The site on Enterococcus propanediol dehydratase posed a mixed chemical problem. Its loops and the adjoining strands and helix placed positive charges among aromatic and aliphatic side chains, so a binder had to cover nonpolar surface while accommodating groups that are costly to remove from water.

Target sequence: MVVSDFSIRPQIFIYVTDEKLTATIEYLLYGIEEEGIPYQIVAVSAQEAVAAAYEAAKTSSLSTGVGCDGQKVVLHYKNLAPNQPYLVIDRYQTVSKKQLKAFGSNCARLVKRIPFKDLEENE

Starting binder, a 114-residue nanobody (VHH): QVQLQESGGGLVQAGGSLRLSCAASGSLTDKDDVGWYRQAPGKQREFVAISILGSLKYAGSVKGRFTISRDNAKNTVYLQMNSLEPEDTAVYYCNVNRAFRDYWGQGTQVTVSA

In silico complex, binder last:
């Protein structure tokens, strides 16, 4: 089988439960981009962010997935329990742009295995 | 390539303790994720504990009773199991994830008698 760069590119998968939610995570995406890790957003039929994030992590060759359901953004990792994600921001649409961007950076930093940015500043 | 060998399993009475060890070939580093999983007869392999990027996470059923640790100088991962219950009876598997590849040991049997 001939493998194309687009079909197997190492990427974080970001599963959104509604394609319209992509606009709500713009600053999260900037955080990932700042760290230099590629990502792909996929609209999925999952009902909530934790399950979506876990499926994204299992699909990713980087073992790292993000889920978004309009209430939560979730960072998950393939080898965690499905119901115990790595990080969650609940009610993410109410947090600062800085906090959401730091969360995005941390998704990429998990891939790179480097220290996370502090999320506590925005409470 | 990482080869893993578990040891320390056995038969123990309920309320007792065991310490599992997992020897890894090559040098473990802080970039390696280390974990423990278990499989009881007739069940799927289930998560027990993981250390990833300095964060320790435990299955709810073992939290407060089990402790994952590692000694990179000895290339060894540990699982301290206290207050054991018959429901903890399973084959316990060591896992290392390095550069997005999973490596598994062959497992060690833990049997907890009433």
């Amino acid at each position: 089988m001939v493998v194309s760069d687009f079909s197997i590119r190492p990427q974080i998968f970001i599963y959104v439960t509604d394609e319209k939610l992509t606009a709500t995570i713009e600053y999260l995406l900037y955080g990932i981009e700042e760290e230099g890790i590629p990502y792909q957003i996929v609209a999925v039929s999952a009902q909530e962010a934790v399950a979506a994030a876990y499926e994204a992590a299992k699909t990713s060759s980087l073992s790292t997935g993000v889920g978004c359901d309009g209430q939560k953004v979730v960072l998950h990792y393939k080898n965690l329990a499905p119901n115990q994600p790595y990080l969650v921001i609940d009610r993410y649409q109410t947090v600062s742009k800085k906090q959401l961007k730091a969360f995005g950076s941390n998704c990429a930093r998990l891939v790179k295995r480097i220290p996370f940015k502090d999320l506590e500043e925005n409470e | 390539q990482v080869q893993l060998q578990e040891s320390g399993g056995g038969l123990v009475q309920a309320g007792g303790s065991l310490r599992l060890s997992c020897a890894a070939s090559g040098s473990l580093t802080d970039k390696d994720d280390v974990g423990w999983y278990r499989q009881a007869p007739g069940k799927q392999r289930e998560f027990v504990a993981i250390s990833i990027l300095g964060s320790l996470k435990y299955a709810g059923s073992v939290k407060g009773r089990f402790t994952i640790s590692r000694d990179n100088a000895k290339n060894t991962v540990y699982l301290q199991m206290n207050s054991l219950e018959p429901e903890d009876t399973a084959v316990y598997y060591c896992n290392v994830n390095r550069a997005f590849r999973d490596y598994w040991g062959q497992g060690t049997q833990v049997t907890v008698s009433a």

Residues were numbered sequentially along each chain, not by an antibody scheme. All structures and binding changes were computed, the latter from a model's assessment of each variant's interface, and none was measured. Each trial was built on and compared with the template, the best design up to that point. Substitutions always refer to the binder.

## Trial 1: F100W

The F100W variant was predicted to be a weaker binder than the template. F100, in CDR3, had rested against target L62 and V111, whereas the tryptophan variant could not be placed reliably. The larger indole may have fitted this nonpolar patch poorly.

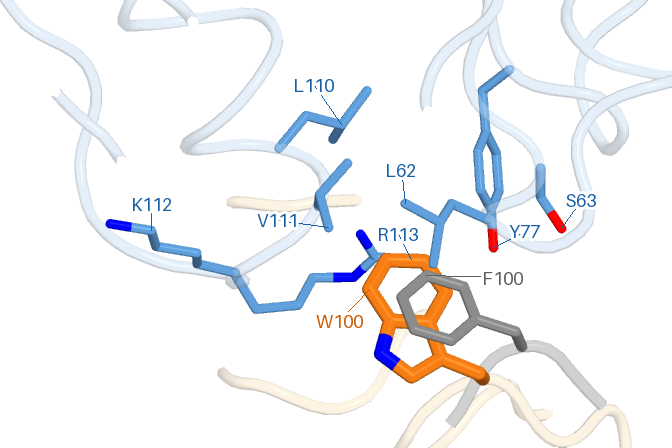
F100W near target L62 and V111, with the old side chain gray, the new one orange and target residues blue, as in all close-ups. Here and below, any dashes link polar atoms that lie close in one sampled model; the discussion ignores those that don't recur across predictions.

## Trial 2: L53I

L53I left predicted binding about level with the template and was not kept. In CDR2, L53 had contacted target L110, R113, I114 and F116. Isoleucine retained only R113 and I114, while binder K31 gained a hydrogen bond to the target K112 backbone. Either the lost packing mattered little or the new bond offset it.

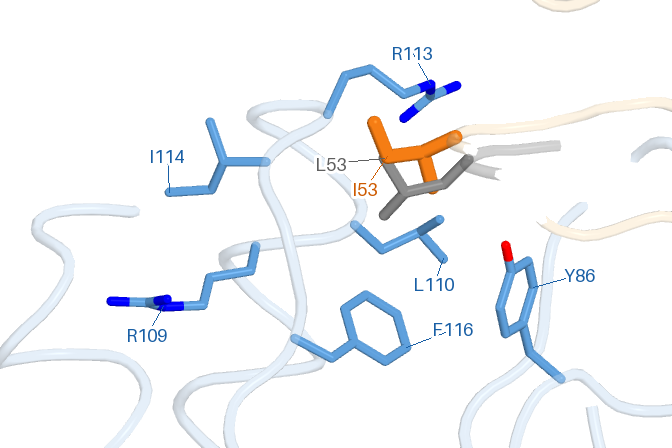
L53I with target L110, R113, I114 and F116.

## Trial 3: S55Y

Predicted binding after S55Y was much weaker. The small CDR2 serine had lain against target Y86, and with tyrosine the model found no dependable binding arrangement. There may have been too little room for another ring beside Y86.

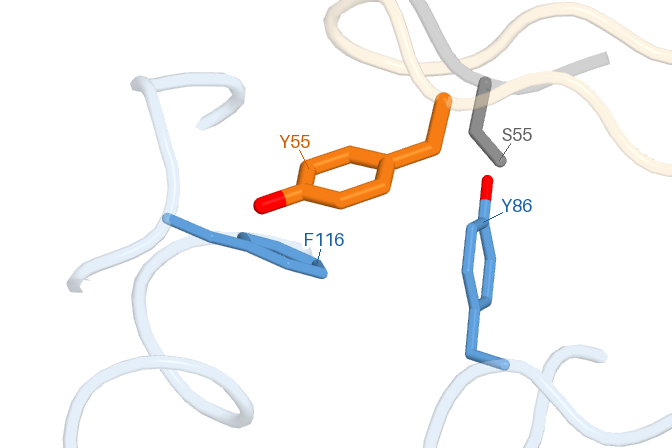
S55Y with target Y86 and F116.

## Trial 4: L53F/Y58H

With L53F/Y58H, modelled binding weakened. Phenylalanine kept target R113 and I114 and reached P115, but lost L110 and F116. Further along CDR2, the backbone hydrogen bond from Y58 to target Q84 disappeared, and histidine made no lasting contact. Either substitution could have caused the decline.

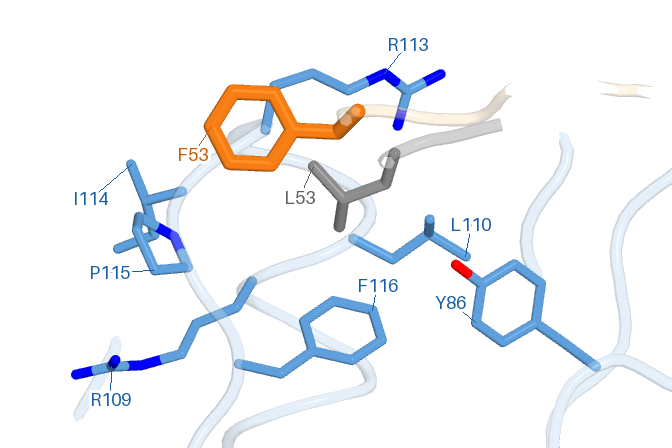
L53F with target L110, R113, I114, P115 and F116.

## Trial 5: I50H

Carrying I50H, the binder formed a weaker predicted interaction than the template did. I50, in CDR2, had leaned on target N79, while histidine met Y77 and L80 instead. The polar imidazole gained no hydrogen bond, so its burial may have gone uncompensated.

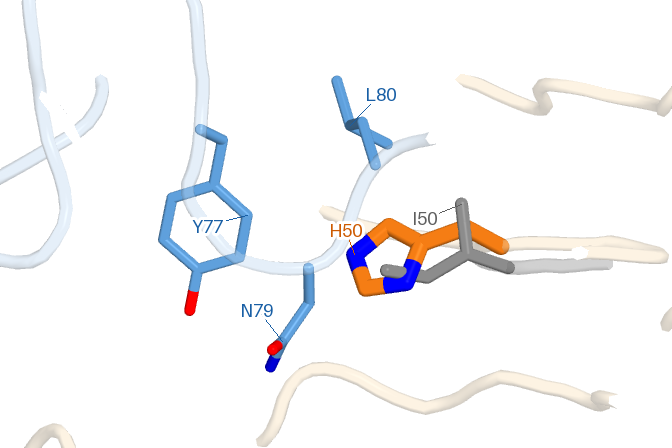
I50H with target Y77, N79 and L80.

## Trial 6: F100P

Computed binding went down sharply with F100P. The phenyl ring that had covered target L62 and V111 was gone, and no credible complex emerged. Proline also restricts the backbone and may have distorted CDR3. Together with F100W, this suggested a need for a closely fitting side chain.

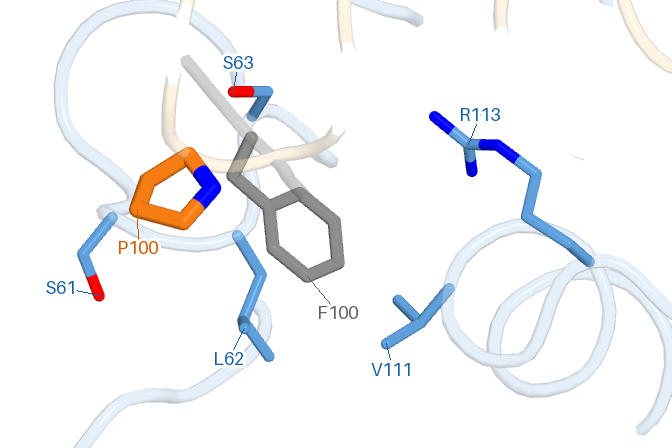
F100P with target L62 and V111.

## Trial 7: I50W

The I50W variant was predicted to bind far more weakly than the template. Isoleucine had fitted against target N79, but the tryptophan variant had no well-defined placement. As histidine had also fared poorly, the space probably suited a compact aliphatic group better than a ring.

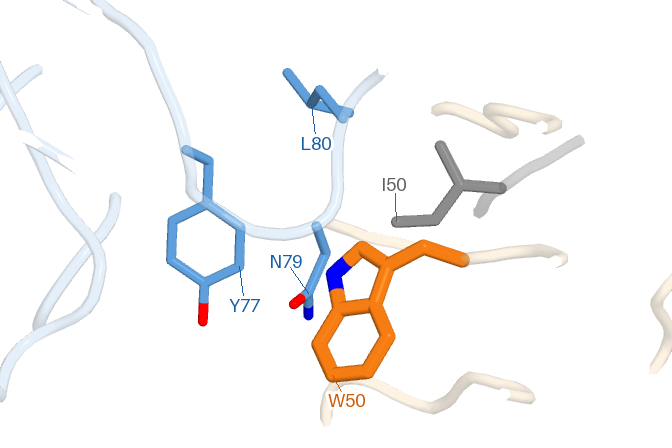
I50W with target Y77, N79 and L80.

## Trial 8: K57V

K57V sent predicted binding far below that of the template. The CDR2 lysine had lain along target L80 and Y86, and with valine the docking became uncertain. Lysine offers a long hydrocarbon stem and a polar tip, and the short, branched valine probably lacked the necessary reach.

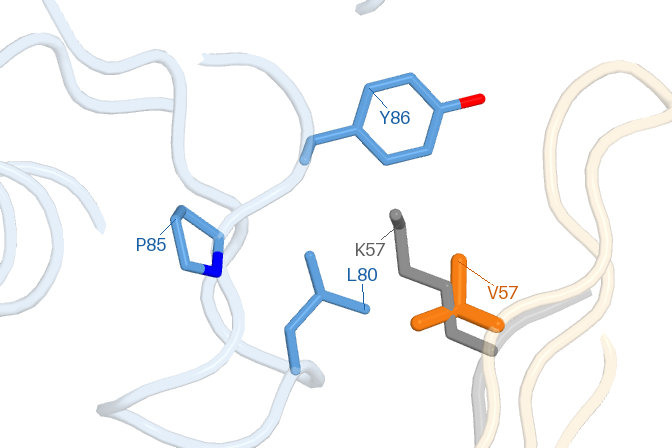
K57V with target L80, P85 and Y86.

## Trial 9: D102Q

Modelled binding after D102Q was much weaker. In CDR3, D102 had formed a salt bridge with target K78 and a hydrogen bond with N79. The glutamine variant yielded no trustworthy complex. A longer, neutral amide cannot reproduce the ion pair, which plausibly anchored the loop.

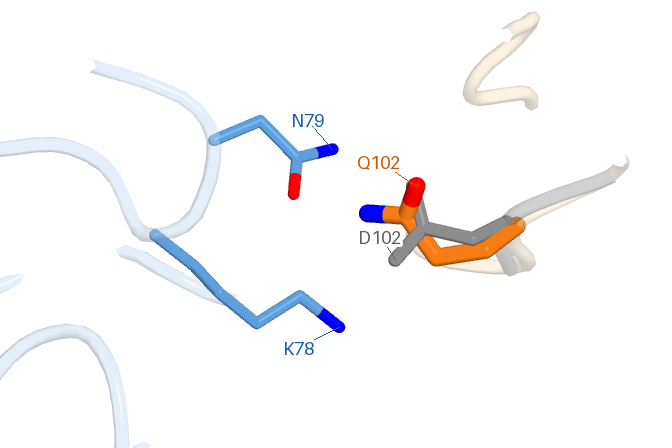
D102Q, laid onto the earlier design's pose, with target K78 and N79.

## Trial 10: L53A/A99N

With L53A/A99N, predicted binding improved, and the variant became the template. Of leucine's partners on the target, L110, R113, I114 and F116, alanine kept only R113. Position 99, in CDR3, made no persistent contact before or after. The contacts did not explain the gain, and neither substitution could be credited alone.

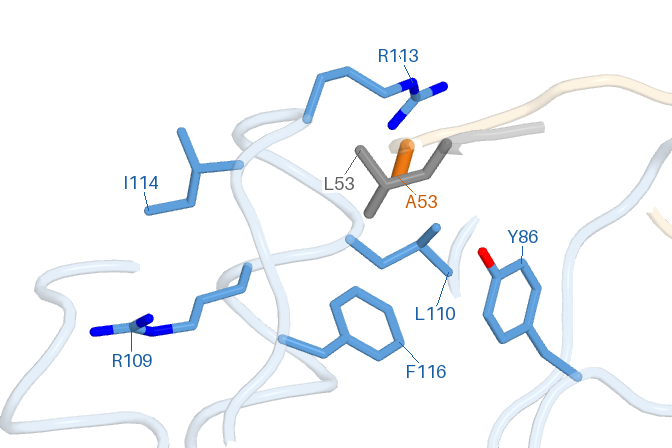
L53A with target L110, R113, I114 and F116.

## Trial 11: D33A

Carrying D33A, the binder formed a stronger predicted interaction than the template, and the substitution was kept. D33, in CDR1, had made a hydrogen bond to target Y77 and a salt bridge with R113, both of which residues alanine only grazed. Binder N97 gained a hydrogen bond to target R113 and binder A53 reached target F116, while binder S55 lost a hydrogen bond to target Y86. The aspartate may have cost more to desolvate than its bonds returned, or its removal may have freed R113 for another partner.

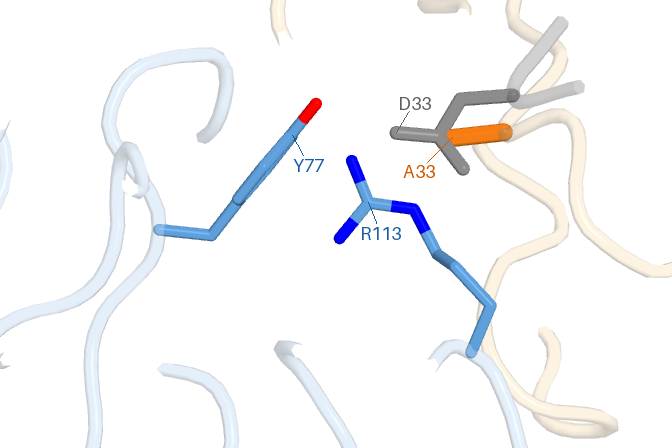
D33A with target Y77 and R113.

## Trial 12: K31D

Computed binding stayed about the same with K31D, which was not adopted. The CDR1 lysine had hydrogen-bonded to the target K112 backbone and rested on R113, whereas aspartate only brushed these residues. Reversing the charge beside basic residues brought no salt bridge, and the position appeared to contribute little.

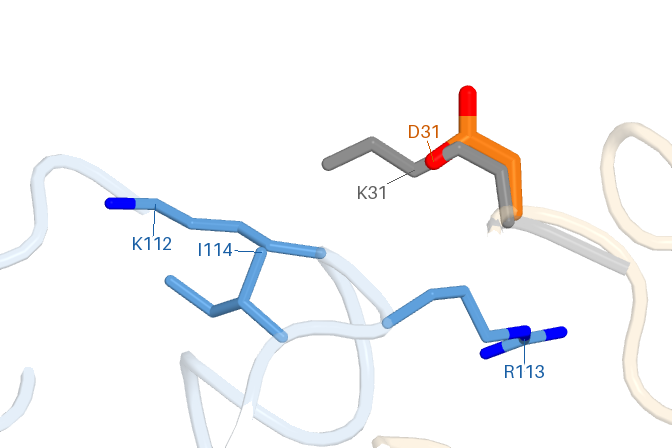
K31D with target K112, R113 and I114.

## Trial 13: S55I

The S55I variant was predicted to be a weaker binder than the template. Isoleucine kept serine's contact with target Y86, added a backbone hydrogen bond to it and reached F116. Binder K31 and N97 also gained backbone hydrogen bonds to target R113. These additions did not account for the decline, although both replacements of S55 were consistent with a preference for a small residue.

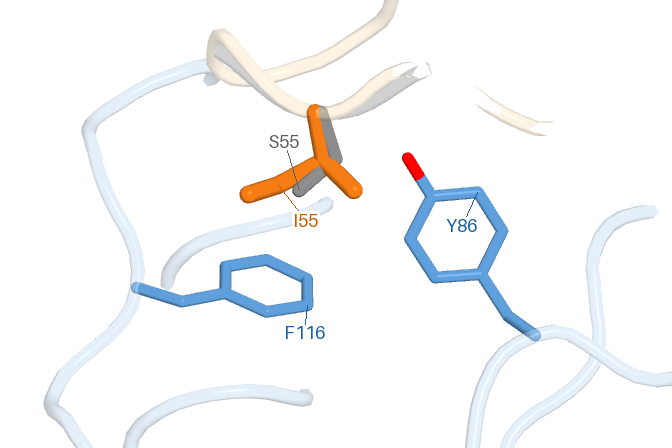
S55I with target Y86 and F116.

## Trial 14: A53Q/F100L

A53Q/F100L lowered predicted binding greatly. Glutamine kept alanine's contacts with target L110, R113 and F116, touched I114, and hydrogen-bonded to the backbone of R109 and I114. Leucine at binder position 100 held target L62 but lost V111. Elsewhere, binder K31 gained a backbone hydrogen bond to target R113, and binder I50 met target L80. Losing the phenyl ring was a plausible cause given the earlier trials, but the two substitutions were not separated.

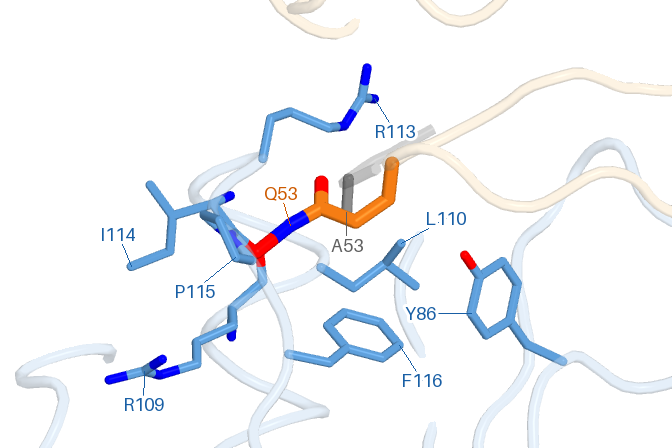
A53Q with target R109, L110, R113, I114 and F116.

## Trial 15: N97D

Predicted binding after N97D was stronger, and this variant became the template. In CDR3, N97 had hydrogen-bonded to target Y77 and R113. Aspartate kept the bond to Y77 and formed salt bridges with both K78 and R113, while binder S55 lost contact with target Y86. Because the two side chains are nearly identical in shape, the gain probably came from placing a negative charge between the basic residues.

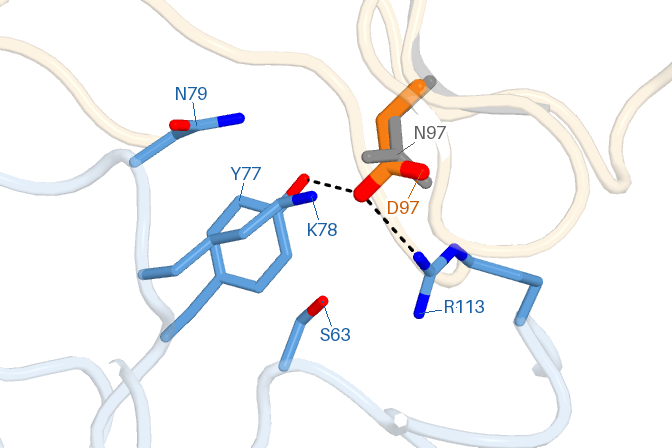
N97D with target Y77, K78 and R113.

## Trial 16: D97Y

With D97Y, modelled binding weakened severely. The carboxylate that had engaged target Y77, K78 and R113 was removed, and the model could not settle on a complex. Tyrosine lacked the charge and probably crowded this polar site as well.

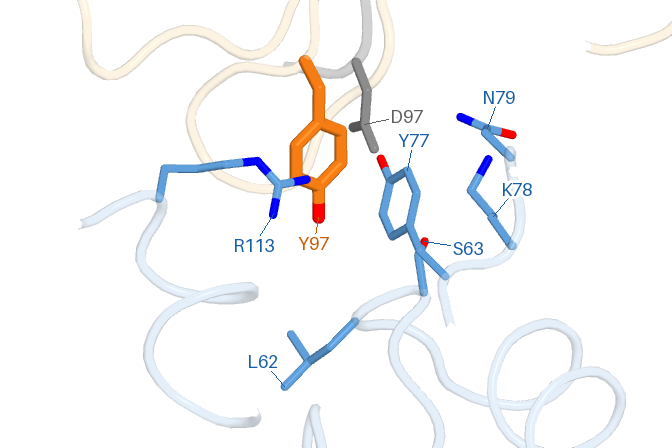
D97Y with target Y77, K78 and R113.

## Trial 17: D97S

Carrying D97S, the binder formed a weaker predicted interaction than the template. Serine preserved the hydrogen bond to target Y77 but lost the salt bridges with K78 and R113. Since it added no bulk, the result pointed to the value of the charge itself.

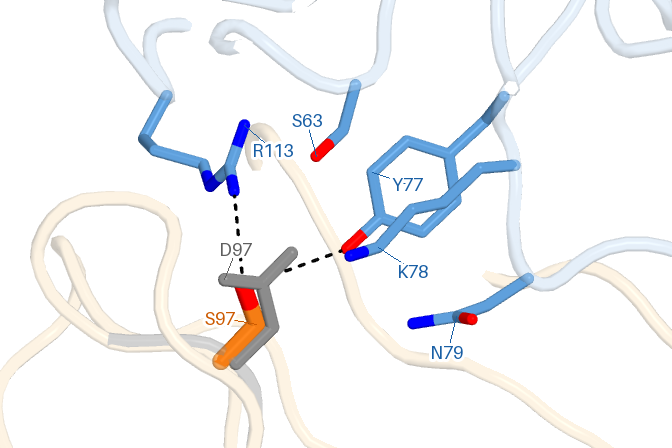
D97S with target Y77, K78 and R113.

## Trial 18: A53L/D97N

Computed binding fell steeply with A53L/D97N, which restored two starting residues. Leucine added target I114 to alanine's contacts with L110, R113 and F116. Asparagine hydrogen-bonded to target Y77 and R113 but formed no salt bridge, and binder K31 gained a backbone hydrogen bond to target R113. The lost charge probably contributed, since N97D alone had been favorable, but the share due to leucine remained unresolved.

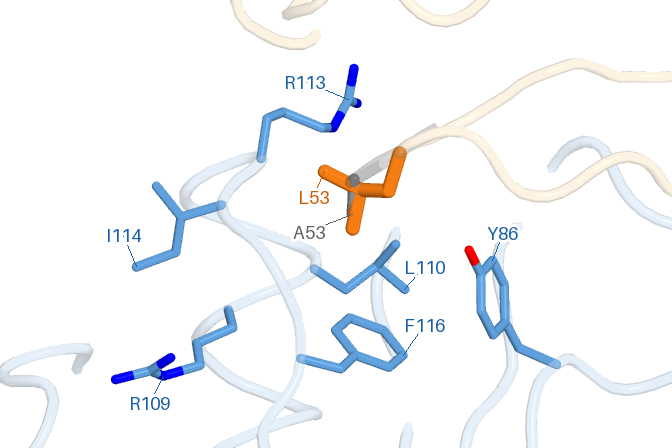
A53L with target L110, R113, I114 and F116.

## The final design and the target's preferences

The best design overall came from trial 15 and carried D33A/L53A/N97D/A99N. It was predicted to bind far more strongly than the starting nanobody, and its interface was modelled with confidence.

Final sequence: QVQLQESGGGLVQAGGSLRLSCAASGSLTDKDAVGWYRQAPGKQREFVAISIAGSLKYAGSVKGRFTISRDNAKNTVYLQMNSLEPEDTAVYYCNVDRNFRDYWGQGTQVTVSA

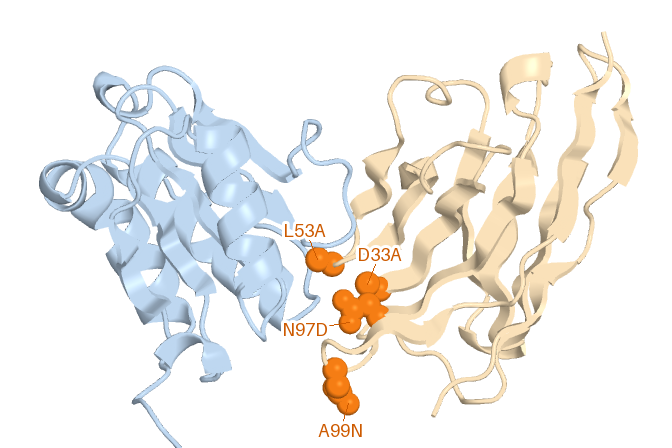
The final complex, with the target pale blue, the binder pale orange and the side chains that differ from the start as orange spheres.

The predictions favored precisely placed negative charge in CDR3, with binder D97 engaging target Y77, K78 and R113, and binder D102 engaging target K78 and N79. Acidity elsewhere near R113 did not help: alanine was preferred to aspartate at binder position 33, and aspartate at 31 made little difference.

Around these charges, the predictions favored phenylalanine at binder position 100 against target L62 and V111, compact isoleucine at 50 beside target Y77, and the long lysine at 57, which lay on target Y86 and hydrogen-bonded to its backbone. Small residues suited binder position 55 and possibly 53, although A53 arrived together with N99 and was never tested alone. Binder Y37, F47 and I52, which were never varied, and Y58 completed the interface along target Y77 to Y86, with I52 also reaching target L110 and R113.

The changes to avoid, on these predictions, were neutralizing binder D97 or D102, placing rings at 50, enlarging 55, shortening K57 and replacing F100. Additional contacts were no guarantee of better predicted binding, which appeared to depend more on matching size and charge at each position.